Changing a nanobody residue by residue against a core-binding domain protein

The target is a core-binding (CB) domain-containing protein from Faecalibacterium prausnitzii, and the binder is a nanobody, numbered here sequentially along its chain.

Target sequence: MIFSKILEVRGTKMKKIQKSAVRFDSLKQDFLDDKKYSGTAEATLNGYRYDITRFLKFLSDEQLAVNEAGFKRYVIHLTDSGMTANSVNHYIRSVKVFLYWCME

Starting nanobody sequence: QVQLQESGGGLVQAGGSLRLSCAASGNISSLFVMGWYRQAPGKEREFVAGIADDYTKYADSVKGRFTISRDNAKNTVYLQMNSLKPEDTAVYYCAAWDLVEIRQYWGQGTQVTVSS

Here is the predicted structure of the unmutated complex.
């Protein structure tokens, strides 16, 4: 499971989800800072910020953990929203880049 | 590469039932999401149902009438369609998203026609 290392949360579902979401909000900022130091343009950083924030809010609103199941459910949500395939793939790519960065 | 093969479409009277199948074959990743979409003549393709692990989601127009399920051993997804209405007439497409490779796959579609 490619996300198991960073998605380890135990306890009640509600507490683990909230604690996990707070942890990943902090990781989101660290990710953006790292990309900025690597020379990523501000417009691209703003795109990442929007895309990742949208993903984490979805998980929080749905009381879902940041894991494979949550990611898959987010994709179903995107496809139900009437978005084009290219838009869905764009959001998937942003989320994947962030999550893989978290595992390093 | 993944291939999707639909089956089970046809002509049925209103109130009847049909069961669609979609078999996925090829290099299926560990992060793979499948669903059903439909397109009626002159309309845009719309979401019908999606499945990921034990989670299912349905369009409001089919809730309570359609059931999506998966046979993990065969990488096959089913759509049980009950209490069919003429408004359900459409080409039904199986679709899949590979979240590892960030690719989408579509079947060729199967026609469902519900006569009054």
């Amino acid at each position: 499971m490619i996300f198991s290392k960073i998605l380890e949360v135990r306890g009640t579902k509600m507490k683990k989800i909230q604690k996990s979401a707070v942890r990943f909000d902090s990781l989101k900022q660290d990710f953006l800072d790292d990309k900025k130091y690597s020379g990523t343009a501000e417009a691209t950083l703003n795109g990442y910020r929007y895309d990742i924030t949208r993903f984490l809010k979805f998980l929080s609103d749905e009381q879902l953990a940041v894991n494979e199941a949550g990611f898959k459910r987010y994709v179903i949500h995107l496809t139900d929203s009437g978005m084009t395939a290219n838009s869905v793939n764009h959001y998937i790519r942003s989320v994947k880049v962030f999550l893989y960065w978290c595992m390093e | 590469q993944v291939q999707l093969q639909e089956s089970g479409g046809g002509l049925v009277q209103a109130g009847g039932s049909l069961r669609l199948s979609c078999a996925a074959s090829g290099n299926i990743s560990s992060l793979f999401v499948m669903g059903w979409y439909r397109q009626a003549p002159g309309k845009e393709r719309e979401f019908v149902a999606g499945i990921a692990d034990d989670y299912t989601k349905y369009a409001d127009s089919v809730k309570g009438r359609f059931t999506i399920s998966r046979d993990n051993a065969k990488n096959t997804v089913y759509l049980q369609m009950n209490s069919l209405k003429p408004e359900d007439t459409a080409v039904y497409y199986c679709a899949a998203w590979d979240l590892v490779e960030i690719r989408q796959y579509w079947g060729q579609g199967t026609q469902v026609t519900v006569s009054s």

Structures and outcomes here are all computed, not measured: each verdict on binding comes from how a structure prediction model scored the interface.

The first candidate carries L31R/Y55F. In the starting nanobody, L31 in CDR1 packs against the target's F3, E68 and F71, while Y55 in CDR2 lies against the target's R73 and I76. If L31R/Y55F goes ahead, the parent is predicted to be outperformed as a binder of the target. R31 makes no steady contact, yet F55 keeps both of its neighbors. Nearby, the backbone of S30 gains a hydrogen bond to the target's K72, V33 reaches V75, and W97 trades V75 for V88. Losing the tyrosine's hydroxyl may suit the greasy side of I76, but the pair can't be separated. Both mutations carry forward.

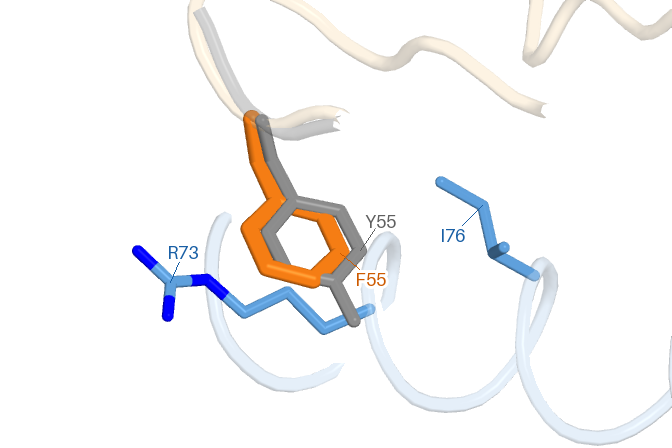
Y55F beside the target's R73 and I76, with the old side chain in gray, the new one in orange and the target's residues in blue. In every panel, a dashed line is a polar contact in that particular model; the text follows the consensus of the predictions, so the two can differ.

Next comes S30K/K57F. S30 in CDR1 holds K72 through its backbone, and K57 in CDR2 packs on I76 and D80 while forming a salt bridge with D80. Were the binder to take on S30K/K57F, the predicted result would be a large loss of binding. The modelled complex no longer settles into a trustworthy arrangement, so no new contacts can be read. A likely reason is charge: K30 brings a positive group near K72, and F57 can't pair with acidic D80. Which matters more is unknown. The parent stays.

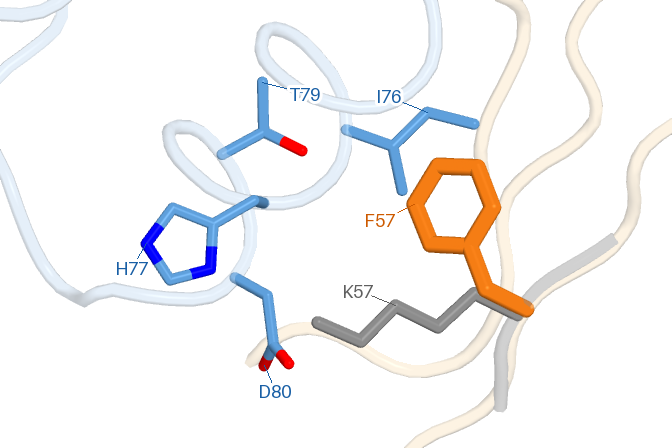
K57F laid onto the parent's pose, with the target's I76, H77, T79 and D80.

R31L/V100S returns leucine to position 31, where the arginine has no steady contact, and changes V100 in CDR3, whose backbone hydrogen-bonds to the target's K96. Seemingly, this variant's affinity for the target is far lower than the parent's, as the model sees it. The prediction loses its confident placement of the two chains. Serine still has a backbone to offer K96, so the lost valine side chain, with its greasy surface, may be part of the trouble. The pairing leaves that open, and the parent is kept.

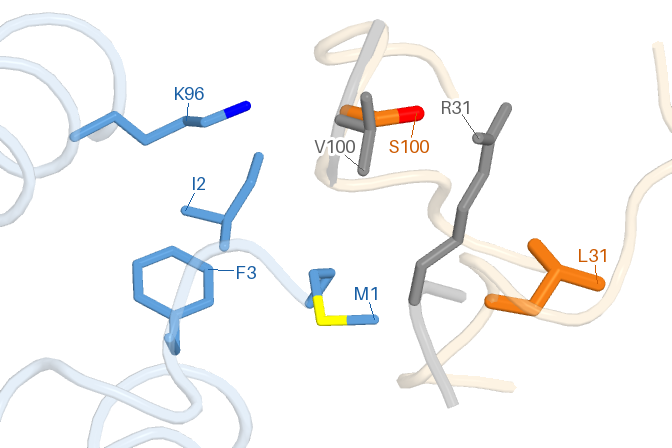
V100S and R31L, with the target's M1, I2, F3 and K96.

The next candidate is F55Y/L99F. F55 packs on R73 and I76; L99, in CDR3, nestles among the target's F71, K72 and V75, and its backbone hydrogen-bonds to K96. If F55Y/L99F goes ahead, the parent is expected to remain the better binder by a wide margin. Y55 keeps its neighbors, but F99 shifts to E68, F71 and K72, losing V75 and the bond to K96. The bulkier aromatic ring probably doesn't fit where leucine did. New contacts from F47, W97 and Q104 don't make up for it in the prediction, and neither mutation is adopted.

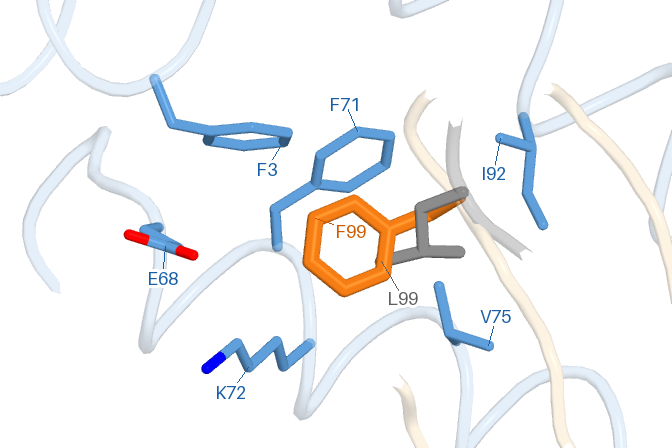
L99F, with the target's F3, E68, F71, K72, V75 and I92.

W97M is a single mutation in CDR3, where the tryptophan packs against the target's T79 and V88. Were the binder to take on W97M, the result would be a steep loss of binding, according to the model. M97 leaves both residues and touches I92 instead. Methionine is greasy too, but it is smaller and has no aromatic ring, so it probably can't cover the surface that W97 does. With nothing else changed, the predicted loss belongs to this swap. W97 stays.

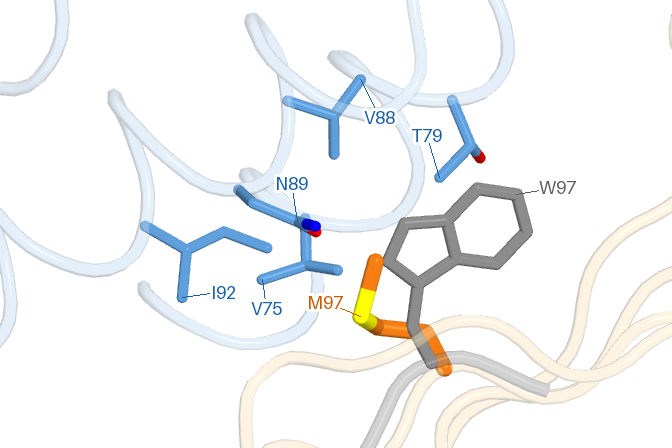
W97M, with the target's V75, T79, V88, N89 and I92.

V33I/A52L enlarges two side chains that face the target's K72. V33 in CDR1 also packs on V75 and I76, while A52 in CDR2 touches K72 alone. Seemingly, the affinity of the V33I/A52L variant is much lower than the parent's, again by prediction. No reliable arrangement emerges. Both replacements are still hydrophobic, so size is the likelier problem: the added bulk may crowd a close-packed area. The trial doesn't say which one does the harm, and the parent is unchanged.

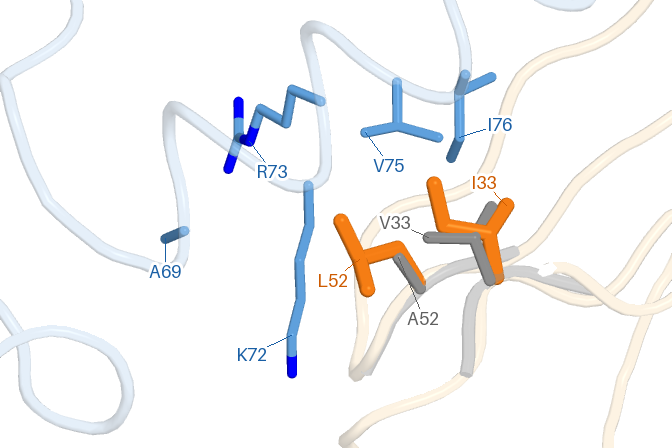
V33I and A52L laid onto the parent's pose, with the target's A69, K72, R73, V75 and I76.

R31T revisits position 31 on its own. The arginine there still has no steady partner on the target. If R31T goes ahead, the parent is predicted to be outperformed as a binder of the target. T31 makes only light contact with the target's E68 and K72. Threonine is small and uncharged, so it may sit more easily near K72 than a long, positively charged arginine. The contacts are too slight to prove it. T31 joins F55 in the new parent.

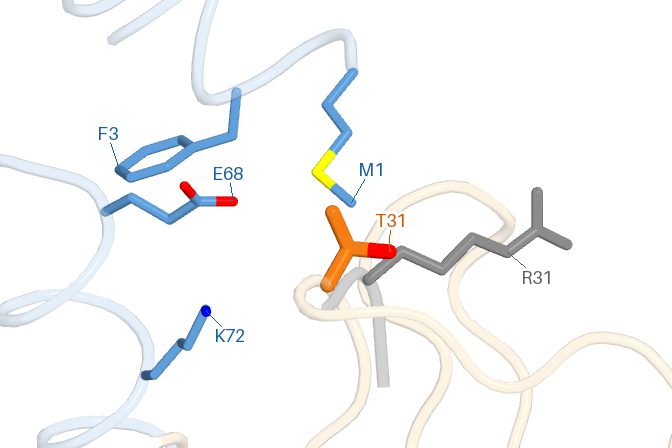
R31T, with the target's M1, F3, E68 and K72.

K57T/L99M touches two busy CDR2 and CDR3 positions. K57 packs on I76 and D80 and pairs its charge with D80; L99 now packs on F71, V75 and I92, with its backbone bonded to K96. Were the binder to take on K57T/L99M, the result would be a large loss of binding in the model's view. The docking can't be placed with confidence. Threonine has no charge to offer D80, which is a plausible cause, though L99M may contribute. The parent remains as it was.

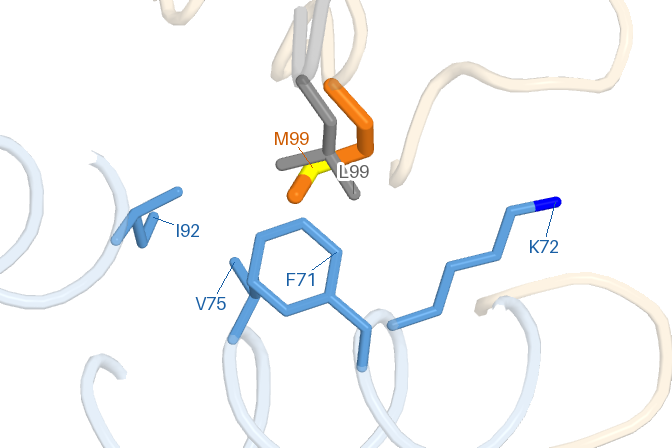
L99M, with the target's F71, K72, V75 and I92.

G50R puts a long, charged side chain in place of a CDR2 glycine that only grazes the target's I76. Seemingly, the G50R variant's affinity is far lower than the parent's, on the model's reckoning. Its predicted pose is not dependable. Arginine is both much larger than glycine and positively charged, a poor match for greasy I76 and for nearby K72 and R73. As the only change, it carries the whole predicted loss, and G50 is retained.

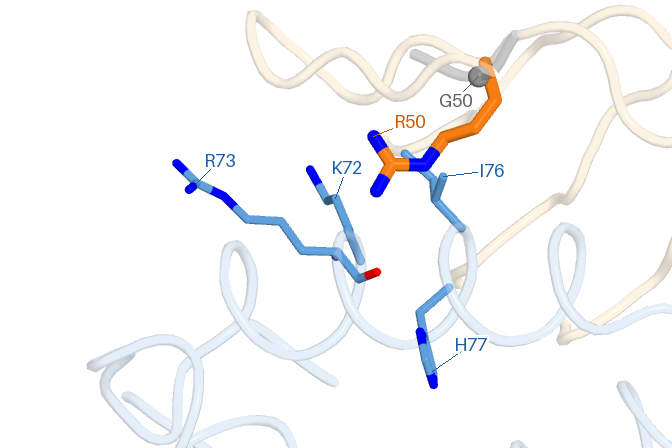
G50R laid onto the parent's pose, with the target's K72, R73, I76 and H77.

S29M changes a CDR1 residue that makes no steady contact with the target. If S29M goes ahead, the parent is expected to stay the better binder, by a plain but not drastic margin. M29 finds no steady contact either. The contacts therefore don't explain the drop, though a larger, greasier side chain that gains no partner offers no visible benefit. S29 stays.

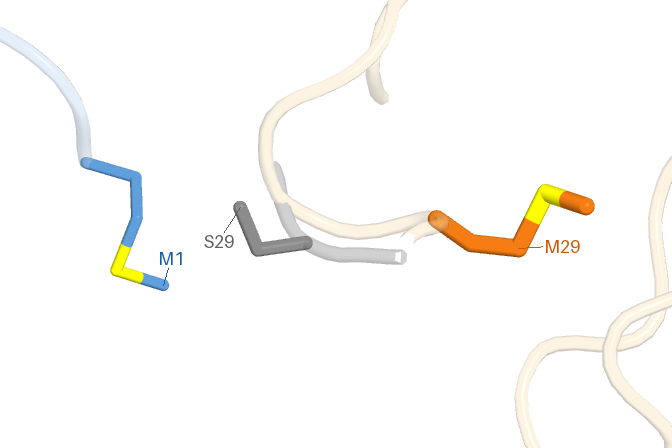
S29M, with the target's M1.

A52L/F55Y combines two changes in CDR2. A52 packs on K72, and F55 lies against R73 and I76. Were the binder to take on A52L/F55Y, the result would be a heavy loss of binding, by prediction. The model finds no arrangement it can trust. Leucine's extra bulk beside K72 and tyrosine's added polar group beside I76 are both possible causes, and this pair can't tell them apart. Neither is taken up.

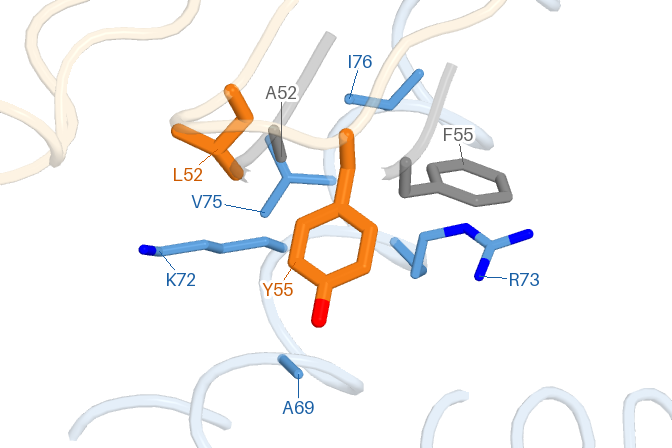
F55Y and A52L, with the target's A69, K72, R73, V75 and I76.

G50S/L99H pairs a small change at the glycine that grazes I76 with a polar replacement for L99, which packs on F71, V75 and I92. Seemingly, the affinity of the G50S/L99H variant is far below the parent's, in the computed ranking. No firm pose survives. Histidine is a more polar group than leucine and so probably a poor companion for that hydrophobic cluster, but G50S may also cost something. The parent holds.

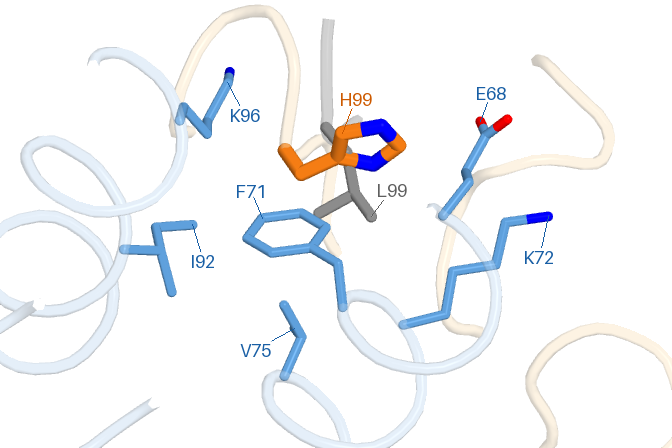
L99H, with the target's E68, F71, K72, V75, I92 and K96.

S30G/G50P alters S30, whose backbone hydrogen-bonds to K72, and again G50, with its light touch on I76. If S30G/G50P goes ahead, the parent is predicted to be the better binder by far. The modelled interface loses its definition. Glycine keeps a backbone that could still reach K72, so the missing serine side chain doesn't obviously explain the result. The contacts don't settle which mutation is to blame, and both are dropped.

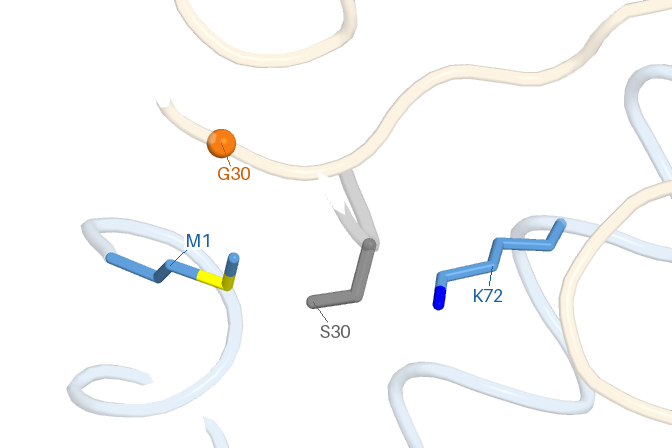
S30G laid onto the parent's pose, with the target's M1 and K72.

I51V/D53S works on CDR2. I51 brushes the target's I76, while D53 packs on K72 and forms a salt bridge with it. Were the binder to take on I51V/D53S, the result would be a marked loss of binding, as computed. The complex has no trustworthy pose. Serine lacks the negative charge that D53 offers K72, which is the more obvious cost; valine is only slightly smaller than isoleucine. Still, the two came together. The parent is kept.

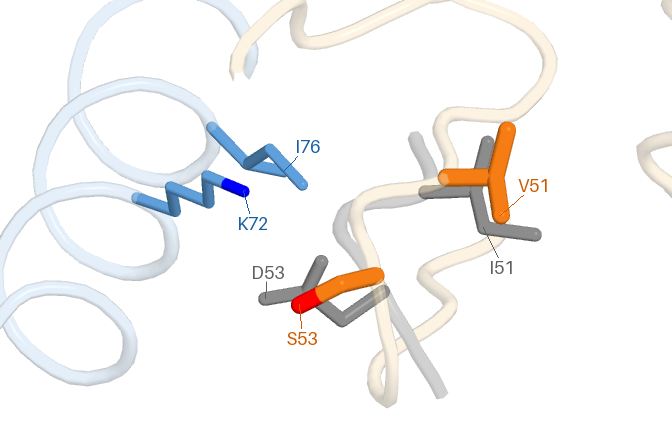
D53S and I51V, with the target's K72 and I76.

I102K replaces a CDR3 isoleucine that packs on the target's N89, I92, R93 and K96. Seemingly, the I102K variant's affinity is far lower than the parent's, if the model is right. The placement of the chains becomes unreliable. A positive charge beside R93 and K96 would probably be repelled, and it gives I92 a poorer greasy partner. This mutation stands alone, so the predicted loss is its own, and I102 remains.

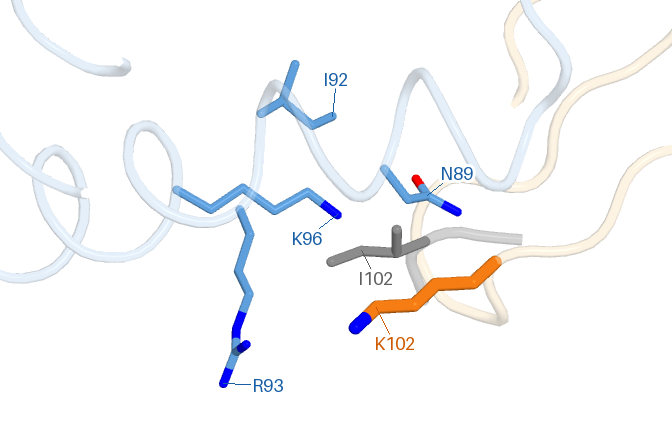
I102K, with the target's N89, I92, R93 and K96.

I102Y tries an aromatic side chain at the same place. The isoleucine's partners are again N89, I92, R93 and K96. If I102Y goes ahead, the parent is expected to be much the better binder. Y102 touches all four residues and even adds a backbone hydrogen bond to N89, but V100 loses its backbone bond to K96. Tyrosine's larger size may disturb the neighboring loop. Contact at position 102 alone is evidently not enough in this model. The parent does not change.

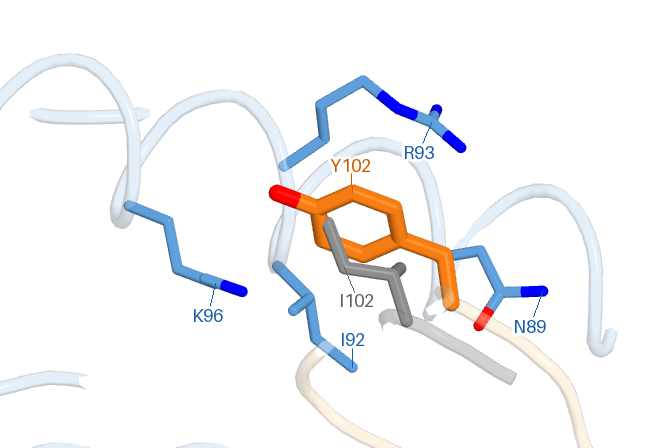
I102Y, with the target's N89, I92, R93 and K96.

S29G strips the side chain from S29, which still has no steady contact with the target. Were the binder to take on S29G, the predicted result would be roughly no change in binding. G29 makes no steady contact either, which fits a serine side chain that does little at the interface. With no gain to carry forward, the parent keeps S29.

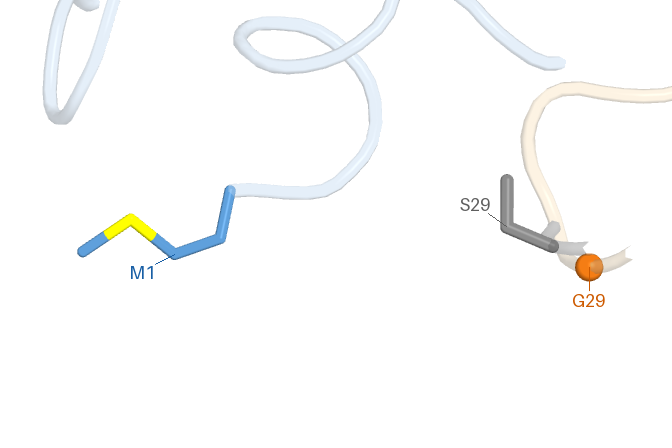
S29G, with the target's M1.

S30L/T31S changes two neighbors in CDR1: S30, whose backbone holds K72, and T31, which lightly touches E68 and K72. Seemingly, this variant's affinity is far lower than the parent's, by the model's estimate. L30 has no steady contact, so the bond to K72 is gone, while S31 only skims M1, S4 and K72. The bulkier, greasy leucine may disturb the loop, but T31S could share the blame. Neither is kept.

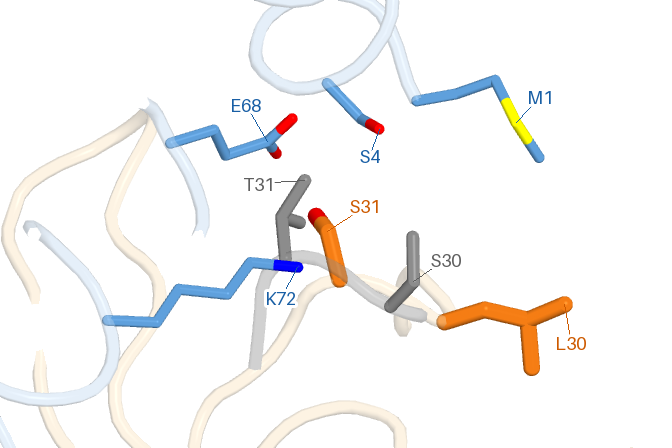
T31S and S30L, with the target's M1, S4, E68 and K72.

The best design overall is therefore the starting nanobody with L31T/Y55F. It is predicted to bind far better than the start, though the model is only moderately confident in its interface.

Best nanobody sequence: QVQLQESGGGLVQAGGSLRLSCAASGNISSTFVMGWYRQAPGKEREFVAGIADDFTKYADSVKGRFTISRDNAKNTVYLQMNSLKPEDTAVYYCAAWDLVEIRQYWGQGTQVTVSS

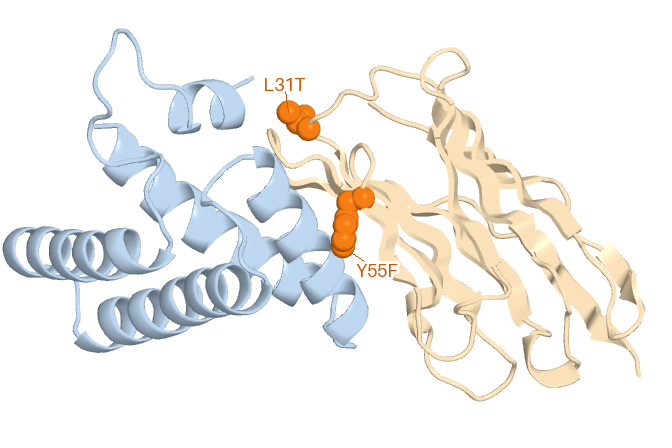
The whole final complex, with the target in pale blue, the binder in pale orange, and the side chains that differ from the start as orange spheres.

What the predictions favor is a binder that lies across the target's helices with greasy side chains in the middle and well-placed charges around them. In CDR3, position 97 wants a broad aromatic: W97 is clearly preferred to methionine. Position 102 favors isoleucine over both lysine and tyrosine, so it calls for a compact hydrophobic residue rather than a charge or a large ring. L99 sits among F71, V75 and I92, and phenylalanine, methionine and histidine all appear in losing candidates there, though always beside another mutation.

In CDR2, keeping D53 opposite K72 and K57 opposite D80 makes sense on charge, although each was changed only in pairs. Position 50 favors glycine; arginine alone is heavily penalized, and serine and proline fail in company. F55 appears in every improvement, yet its own share is never isolated. Small residues at 33 and 52 look safest, with the same caution.

In CDR1, threonine is preferred to arginine at 31, a direct comparison. S30 is best left alone, since its backbone reaches K72 and every pair that changes it loses. Position 29 tolerates glycine but not methionine. Above all, the predictions advise against adding positive charge near K72, R93 and K96, or bulk where a small residue already fits.